The target was a bacterial Immunity protein 35 domain-containing protein.

Target sequence: MSKAITLIEAKIKAYAYLKENPVLINRMELIIIDEYTIEFEYGWAFFYQTKKFIETGDIFDAIVVGALIVNKFTGNLFETGTARTAEEYIEEYVEECRSKF

Starting nanobody sequence: QVQLVESGGGSVQAGGSLRLSCAASGSTGFIRLYGWFRQAPGKEREGVAALFKNFRKPYYADSVKGRFTVSLDNAKNTVYLQMNSLKPEDTALYYCAARVAVGSSSDPNGYKDYWGQGTQVTVSA

The predicted pose of the binder on its target:
Amino acid sequence: MSKAITLIEAKIKAYAYLKENPVLINRMELIIIDEYTIEFEYGWAFFYQTKKFIETGDIFDAIVVGALIVNKFTGNLFETGTARTAEEYIEEYVEECRSKF
Amino acid sequence: QVQLVESGGGSVQAGGSLRLSCAASGSTGFIRLYGWFRQAPGKEREGVAALFKNFRKPYYADSVKGRFTVSLDNAKNTVYLQMNSLKPEDTALYYCAARVAVGSSSDPNGYKDYWGQGTQVTVSA
Repeated sequence: MSKAITLIEAKIKAYAYLKENPVLINRMELIIIDEYTIEFEYGWAFFYQTKKFIETGDIFDAIVVGALIVNKFTGNLFETGTARTAEEYIEEYVEECRSKF
Repeated sequence: QVQLVESGGGSVQAGGSLRLSCAASGSTGFIRLYGWFRQAPGKEREGVAALFKNFRKPYYADSVKGRFTVSLDNAKNTVYLQMNSLKPEDTALYYCAARVAVGSSSDPNGYKDYWGQGTQVTVSA
């Protein structure tokens, strides 16, 4: 089997992605919410939010963003949409992975 | 446009339960997150619970964790707040709010926000 990256390595990639978007990170402190992370067959789906929303609970401090899927075999990152549940997006992602392999 | 209508408020003794409902109508497919807020007289509005359409786990303010549960019936476009073990300090006007996507999800101006009218919850000692 090919070597998979670890959860820690995947989370580092997710934070690197967030840092590369300076509008988001420079205007808002963004935190991956560890207890929301979903592990699945091909990797992890990470959820992130502003620190301010986590502190206030005020939805007007929140941003609406997709989950960050990191594939543990390829290291590739994909940001989902926001219109469906993360579980629905993960199912689509898994189907695409299976149809290519 | 989205319209939000709250119901289920009332008076209850401490230790009791109430279930608030917030029925959404209009362009509900674009709703990305629901929030419950409350405001007591002379106090600032505070967020109580929030539910993101794409997140698995709801948010709760520390003061209500373990006592309140938010849920969504997506088929009915109705969000609920089940309030158990109510305390006098939970007395407030409770509002439902929704954040609706109108553009890119990463655009801070890509939302439009809607409020319900509020429903009163009164908890007597």

All structures and binding outcomes here are computed predictions, with no measurements behind them.

## Design 1

The model estimated that Y34F+Y59H in the nanobody left binding about unchanged, so the starting sequence remained the current lead. In CDR2, Y59 had rested against target F53 and G57. Histidine kept the first contact and traded the second for packing and a backbone hydrogen bond at target I54, apparently an even exchange. Either ring at CDR1 position 34 only grazed target I59.

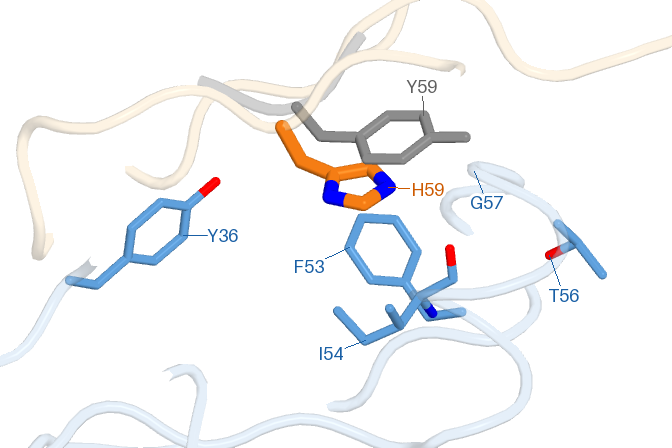
Y59H near target F53, I54 and G57, with the old side chain gray, the new one orange and target residues blue. In every panel, a dashed line is a polar contact in that particular model; the discussion ignores those that don't recur across predictions.

## Design 2

The A97W+S106L variant was predicted to bind less tightly than the current lead. Both larger CDR3 side chains gained packing, W97 on target I59 and F60, and L106 on target L24 and V65. However, framework R45 lost its salt bridge to target D58, suggesting that the added bulk disturbed neighboring contacts.

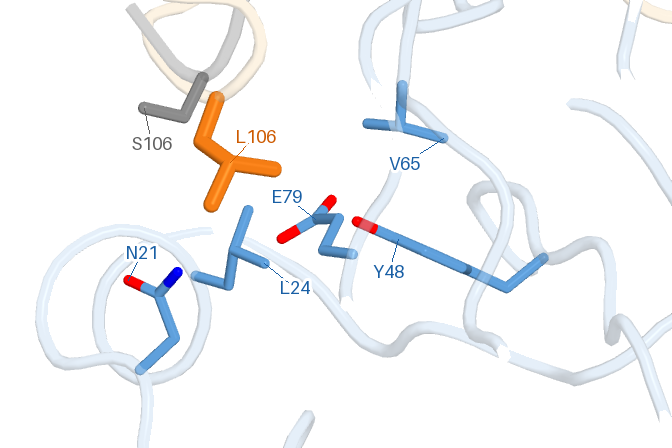
S106L near target L24 and V65.

## Design 3

The modelled interface for P58R+A97S was likely worse than that of the current lead. The backbone of CDR2 residue 58 no longer hydrogen-bonded to target Y36. S97 settled against target I59 and F60, but framework F37 lost contact with both.

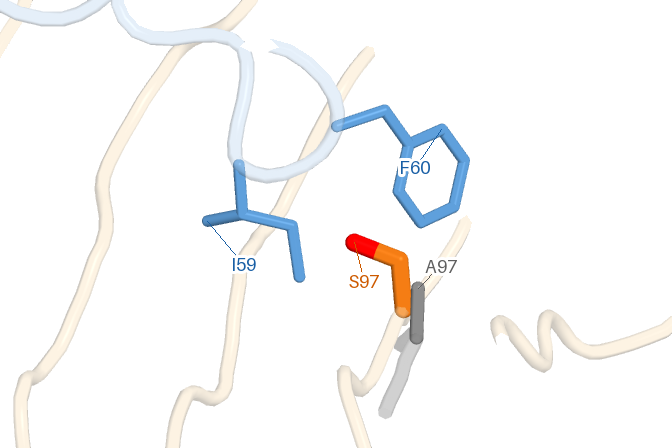
A97S beside target I59 and F60.

## Design 4

The F55D+S105G+P108E variant's predicted affinity decreased. In CDR2, F55 had lain against target Y36 and F47, whereas aspartate reached only the latter and put a possibly unfavorable charge beside these rings. Neither new CDR3 residue made a steady contact.

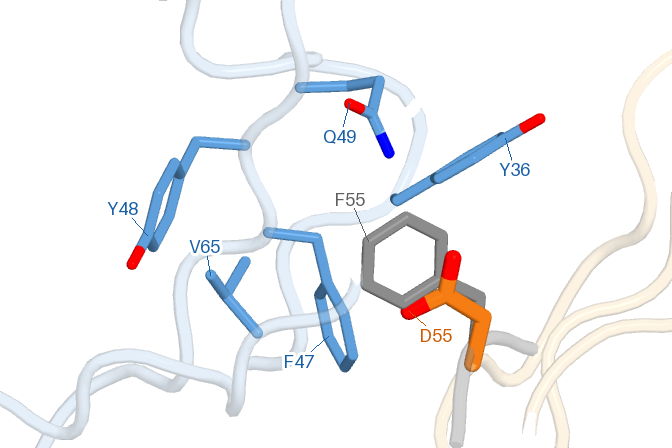
F55D beside target Y36 and F47.

## Design 5

In this model, Y59R+S106T appeared to leave the nanobody worse at binding. R59 kept target F53 but exchanged target G57 for Y36, while T106 met target V23. A flexible cation may have suited this partly aromatic surface less well than a ring, though neither substitution was tested alone.

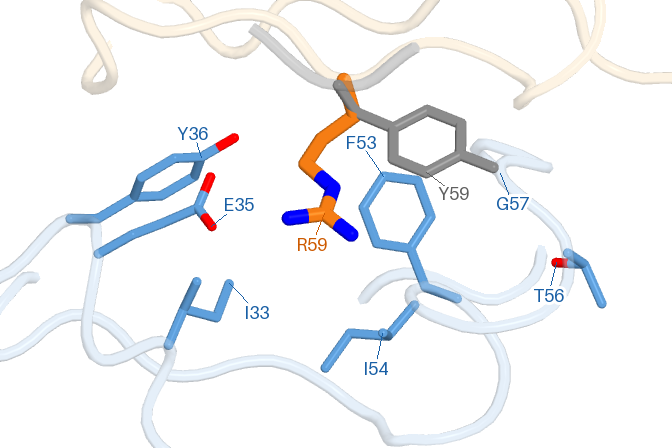
Y59R near target Y36, F53 and G57.

## Design 6

The model estimated that F55L+R56N+D113Y diminished binding. L55 fell short of target Y36, and neutral N56 gave up the CDR2 salt bridge to target E87. In CDR3, Y113 touched target F60 as aspartate had, while binder R99 lost that contact.

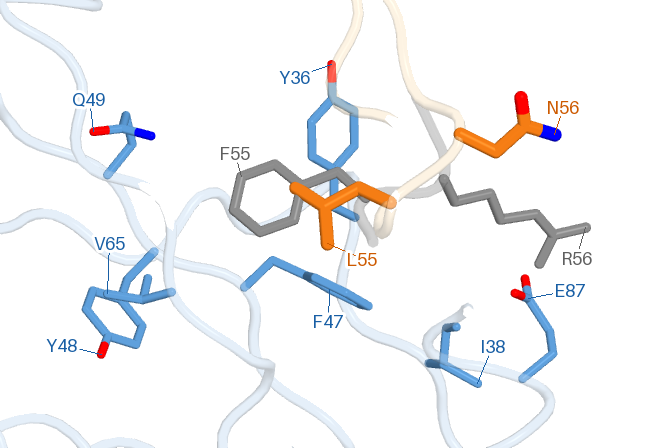
F55L and R56N near target Y36, F47 and E87.

## Design 7

The R32V+F52R+R99L variant was predicted to bind far less tightly than the current lead, and could not be placed reliably. R32 had hydrogen-bonded to target T82, F52 had packed against target F53 and A62, and R99 had bonded to the target backbone at I59 and A62. Disrupting all three CDRs at once probably removed too much support.

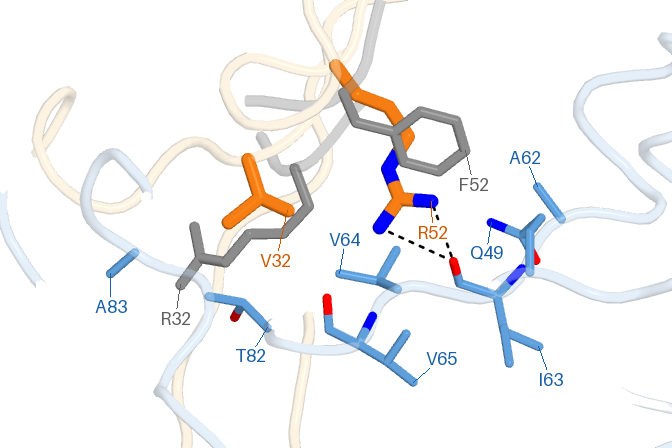
F52R and R32V with target A62, V64, T82 and A83.

## Design 8

The modelled interface for N54Y+F55V+Y111I was likely about equal to that of the current lead, which was retained. In CDR2, Y54 preserved asparagine's hydrogen bonds to the target backbone at V65 and A86 and added packing on target V65. This may have offset V55's loss of target Y36 and, in CDR3, I111's loss of a hydrogen bond to target V64.

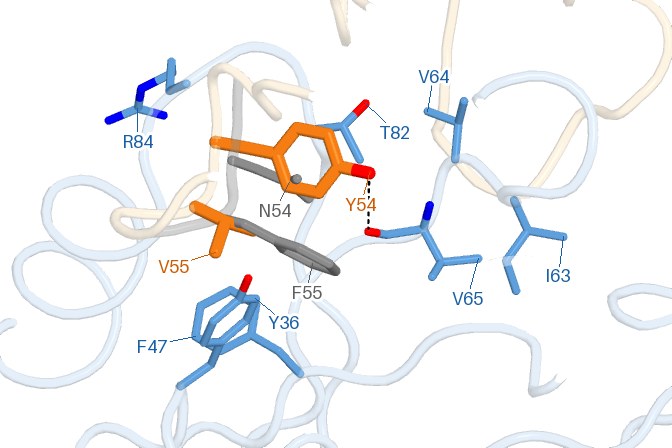
N54Y and F55V near target Y36, F47, V65 and T82.

## Design 9

The N54G+P58T variant's predicted affinity fell sharply. T58 kept the backbone bond to target Y36, but G54 lost both of asparagine's hydrogen bonds and its packing on target T82. Binder R32 also let go of that threonine. Glycine's flexibility and lack of a side chain plausibly loosened the whole patch.

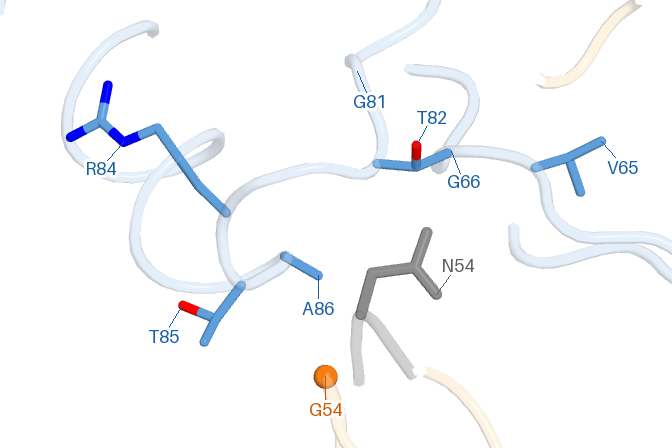
N54G near target V65, T82 and A86.

## Design 10

In this model, A50P+N54D+P58K appeared to leave the nanobody much worse at binding, with no dependable placement. A50 had touched target F53, and proline there may have distorted the strand. A charged aspartate side chain at position 54 also could not donate a hydrogen bond as asparagine could.

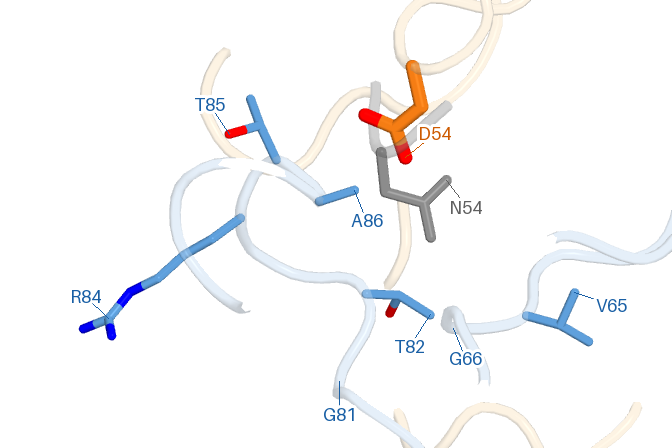
N54D with target V65, T82 and A86.

## Design 11

The model estimated that G35V+K53D+S105V greatly diminished binding, and gave no trustworthy arrangement of the complex. K53 in CDR2 had rested on target A83, while G35 and S105 had scarcely reached the target. These modest contacts did not explain so large a loss.

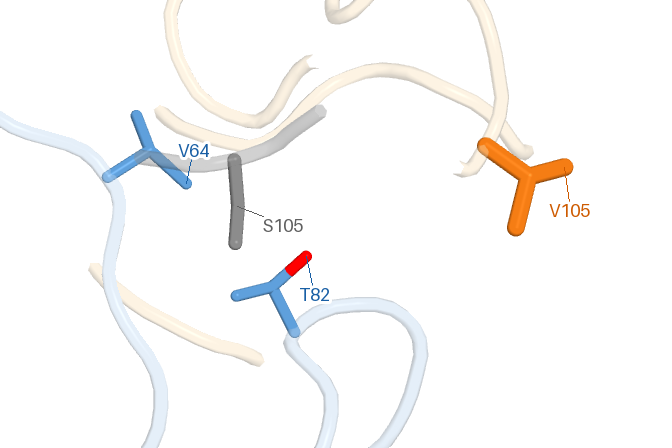
S105V near target V64 and T82, with the variant laid onto the earlier design's pose.

## Design 12

The F55T+D107A variant was predicted to bind far less tightly than the current lead. T55 kept target F47 but lost target Y36, and CDR3 position 107 made no lasting contact in either form. Binder N54 and R99 also lost packing on target T82 and V64, respectively, suggesting effects beyond the substituted sites.

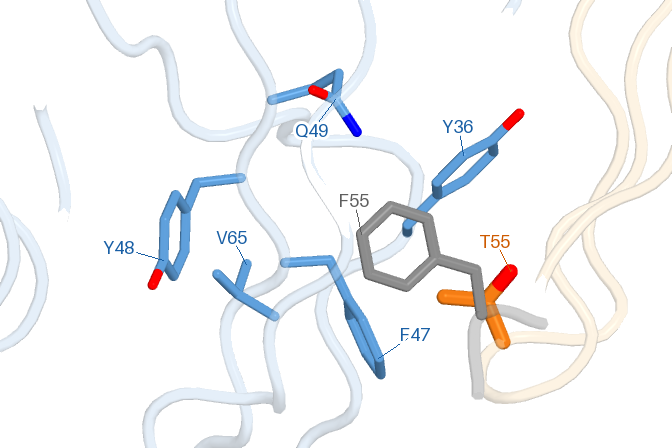
F55T beside target Y36 and F47.

## Design 13

The modelled interface for N54G+R56G was likely far worse than that of the current lead, and its geometry was uncertain. The substitutions removed the side chains that had engaged target V65, T82 and E87. Two nearby glycines may also have made CDR2 too flexible.

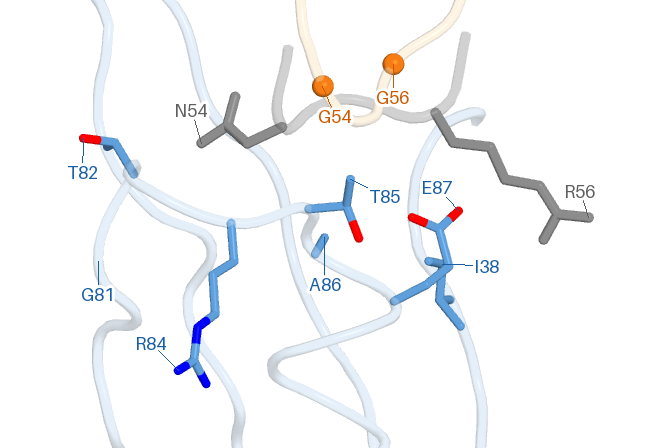
N54G and R56G with target T82, A86 and E87.

## Design 14

The R32D+K53T+F55D variant's predicted affinity decreased. D32 kept only target V64, T53 left target A83, and D55 merely brushed target F47. The nanobody shifted, breaking the salt bridge from its R45 to target D58. The shorter side chains probably could not span the original contacts.

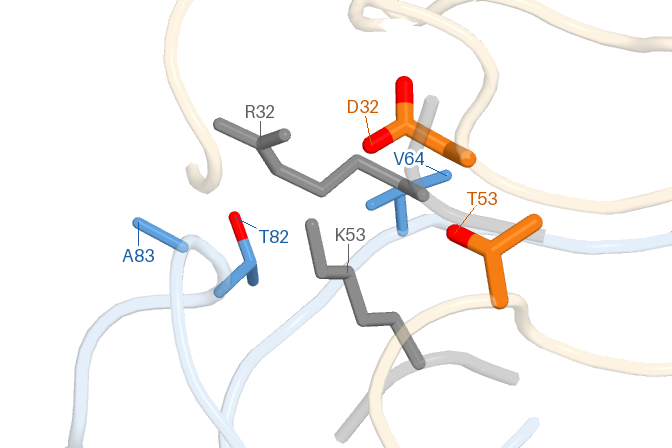
R32D and K53T near target V64, T82 and A83.

## Design 15

In this model, K53I+R99K+P108T appeared to leave the nanobody better at binding, and this design became the current lead. K99 kept arginine's backbone bond to target A62 but not the one to target I59, and packed against target I59, A62 and V64 rather than F60 and V64. The slimmer cation may have fitted this nonpolar patch better. I53 only skimmed target A83 and T85, and T108 made no steady contact, but no single substitution could be credited.

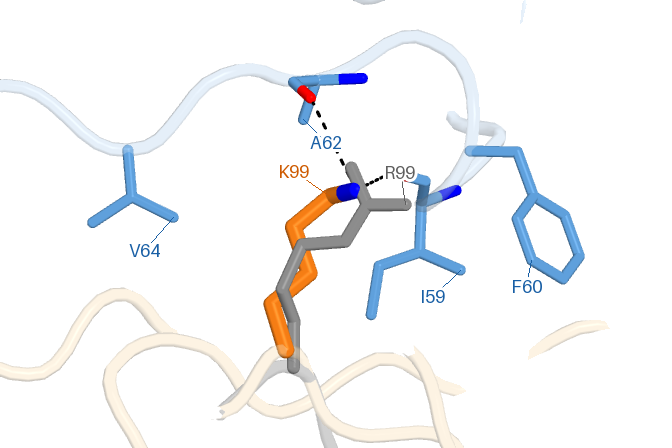
R99K among target I59, F60, A62 and V64.

## Design 16

The model estimated that R32E+R56G+D107L greatly diminished binding relative to the new lead. E32 still hydrogen-bonded to target T82 but lost packing there and on target A83, and binder K99 lost its bond to target A62. L107 gained contact with target V65. Since R56 had only grazed target E87 in this lead, any cost of glycine may have come from loop flexibility or lost charge.

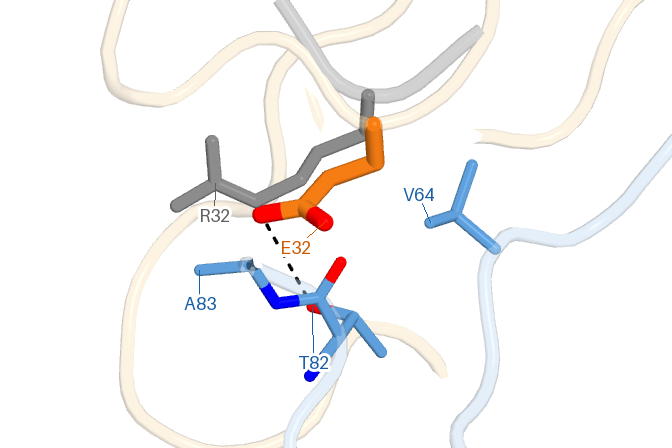
R32E near target V64, T82 and A83.

## Design 17

The F55P+Y59N+D107N variant was predicted to bind less tightly than the current lead. N59 kept target F53 but lost target G57 and the backbone bond that this lead's tyrosine made to target I54. P55 touched target Y36 and F47, while N107 stayed unengaged. The nanobody shifted, perhaps because proline reshaped CDR2, and its R32 traded packing on target T82 and A83 for backbone bonds.

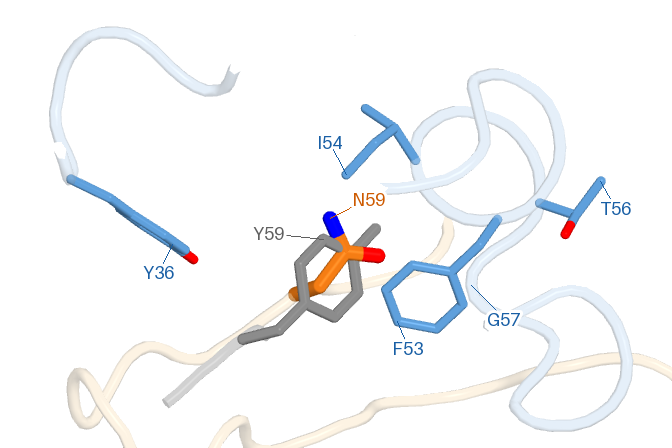
Y59N near target F53, I54 and G57.

## Design 18

The modelled interface for Y34N+T108P was likely better than that of the current lead, and both substitutions were kept. The restored proline set its nonpolar ring against target V23, while N34, like tyrosine, hardly reached target I59. Binder I53 now packed on target A83, and binder K57 formed a salt bridge with target E35. These gains suggested subtle loop adjustments, which either substitution could have caused.

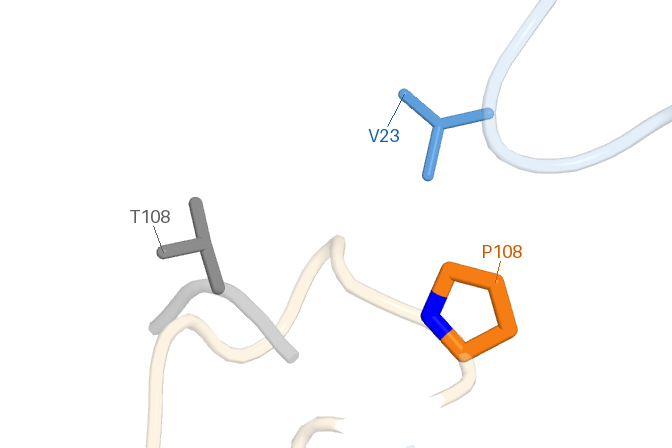
T108P beside target V23, with the old binder laid onto the new pose.

## What the predictions favored

Design 18 was the best overall, differing from the start by Y34N+K53I+R99K. Its interface was predicted with moderate confidence.

Final nanobody sequence: QVQLVESGGGSVQAGGSLRLSCAASGSTGFIRLNGWFRQAPGKEREGVAALFINFRKPYYADSVKGRFTVSLDNAKNTVYLQMNSLKPEDTALYYCAAKVAVGSSSDPNGYKDYWGQGTQVTVSA

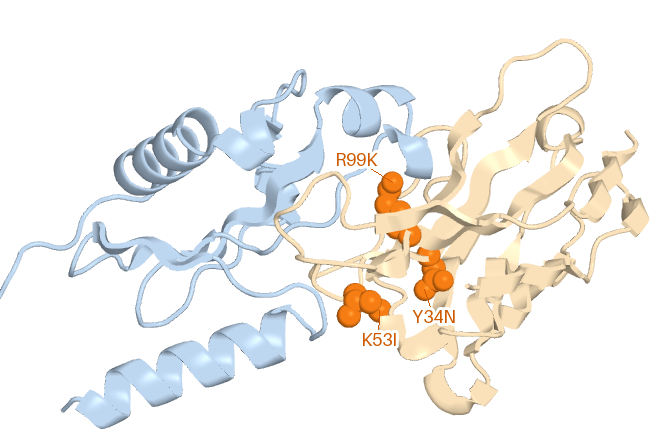
The whole final complex, with the target pale blue, the binder pale orange and side chains that differ from the start as orange spheres.

The predictions favored a binder that covered the target's exposed nonpolar residues and hydrogen-bonded to the backbone nearby. Binder L33, F37, A97 and W115 covered target I59 and F60, beside the salt bridge from binder R45 to target D58. Binder R32, K99 and Y111 gathered around target V64. Long cationic side chains were preferred at positions 32 and 99, with lysine at 99 in both improved designs.

In CDR2, the predictions favored rings at positions 52 and 59 against target F53, and a residue at 54 able to bond to the target backbone, either asparagine or, in one combination, tyrosine. Phenylalanine at 55 suited target F47, although valine was tolerated alongside N54Y+Y111I.

The choices to avoid, by these predictions, were glycine at binder positions 54 or 56, acidic residues at 32 or 53 through 55, and replacement of P58. Each appeared only in poorer designs, but always with other substitutions, so their individual costs remained inferences.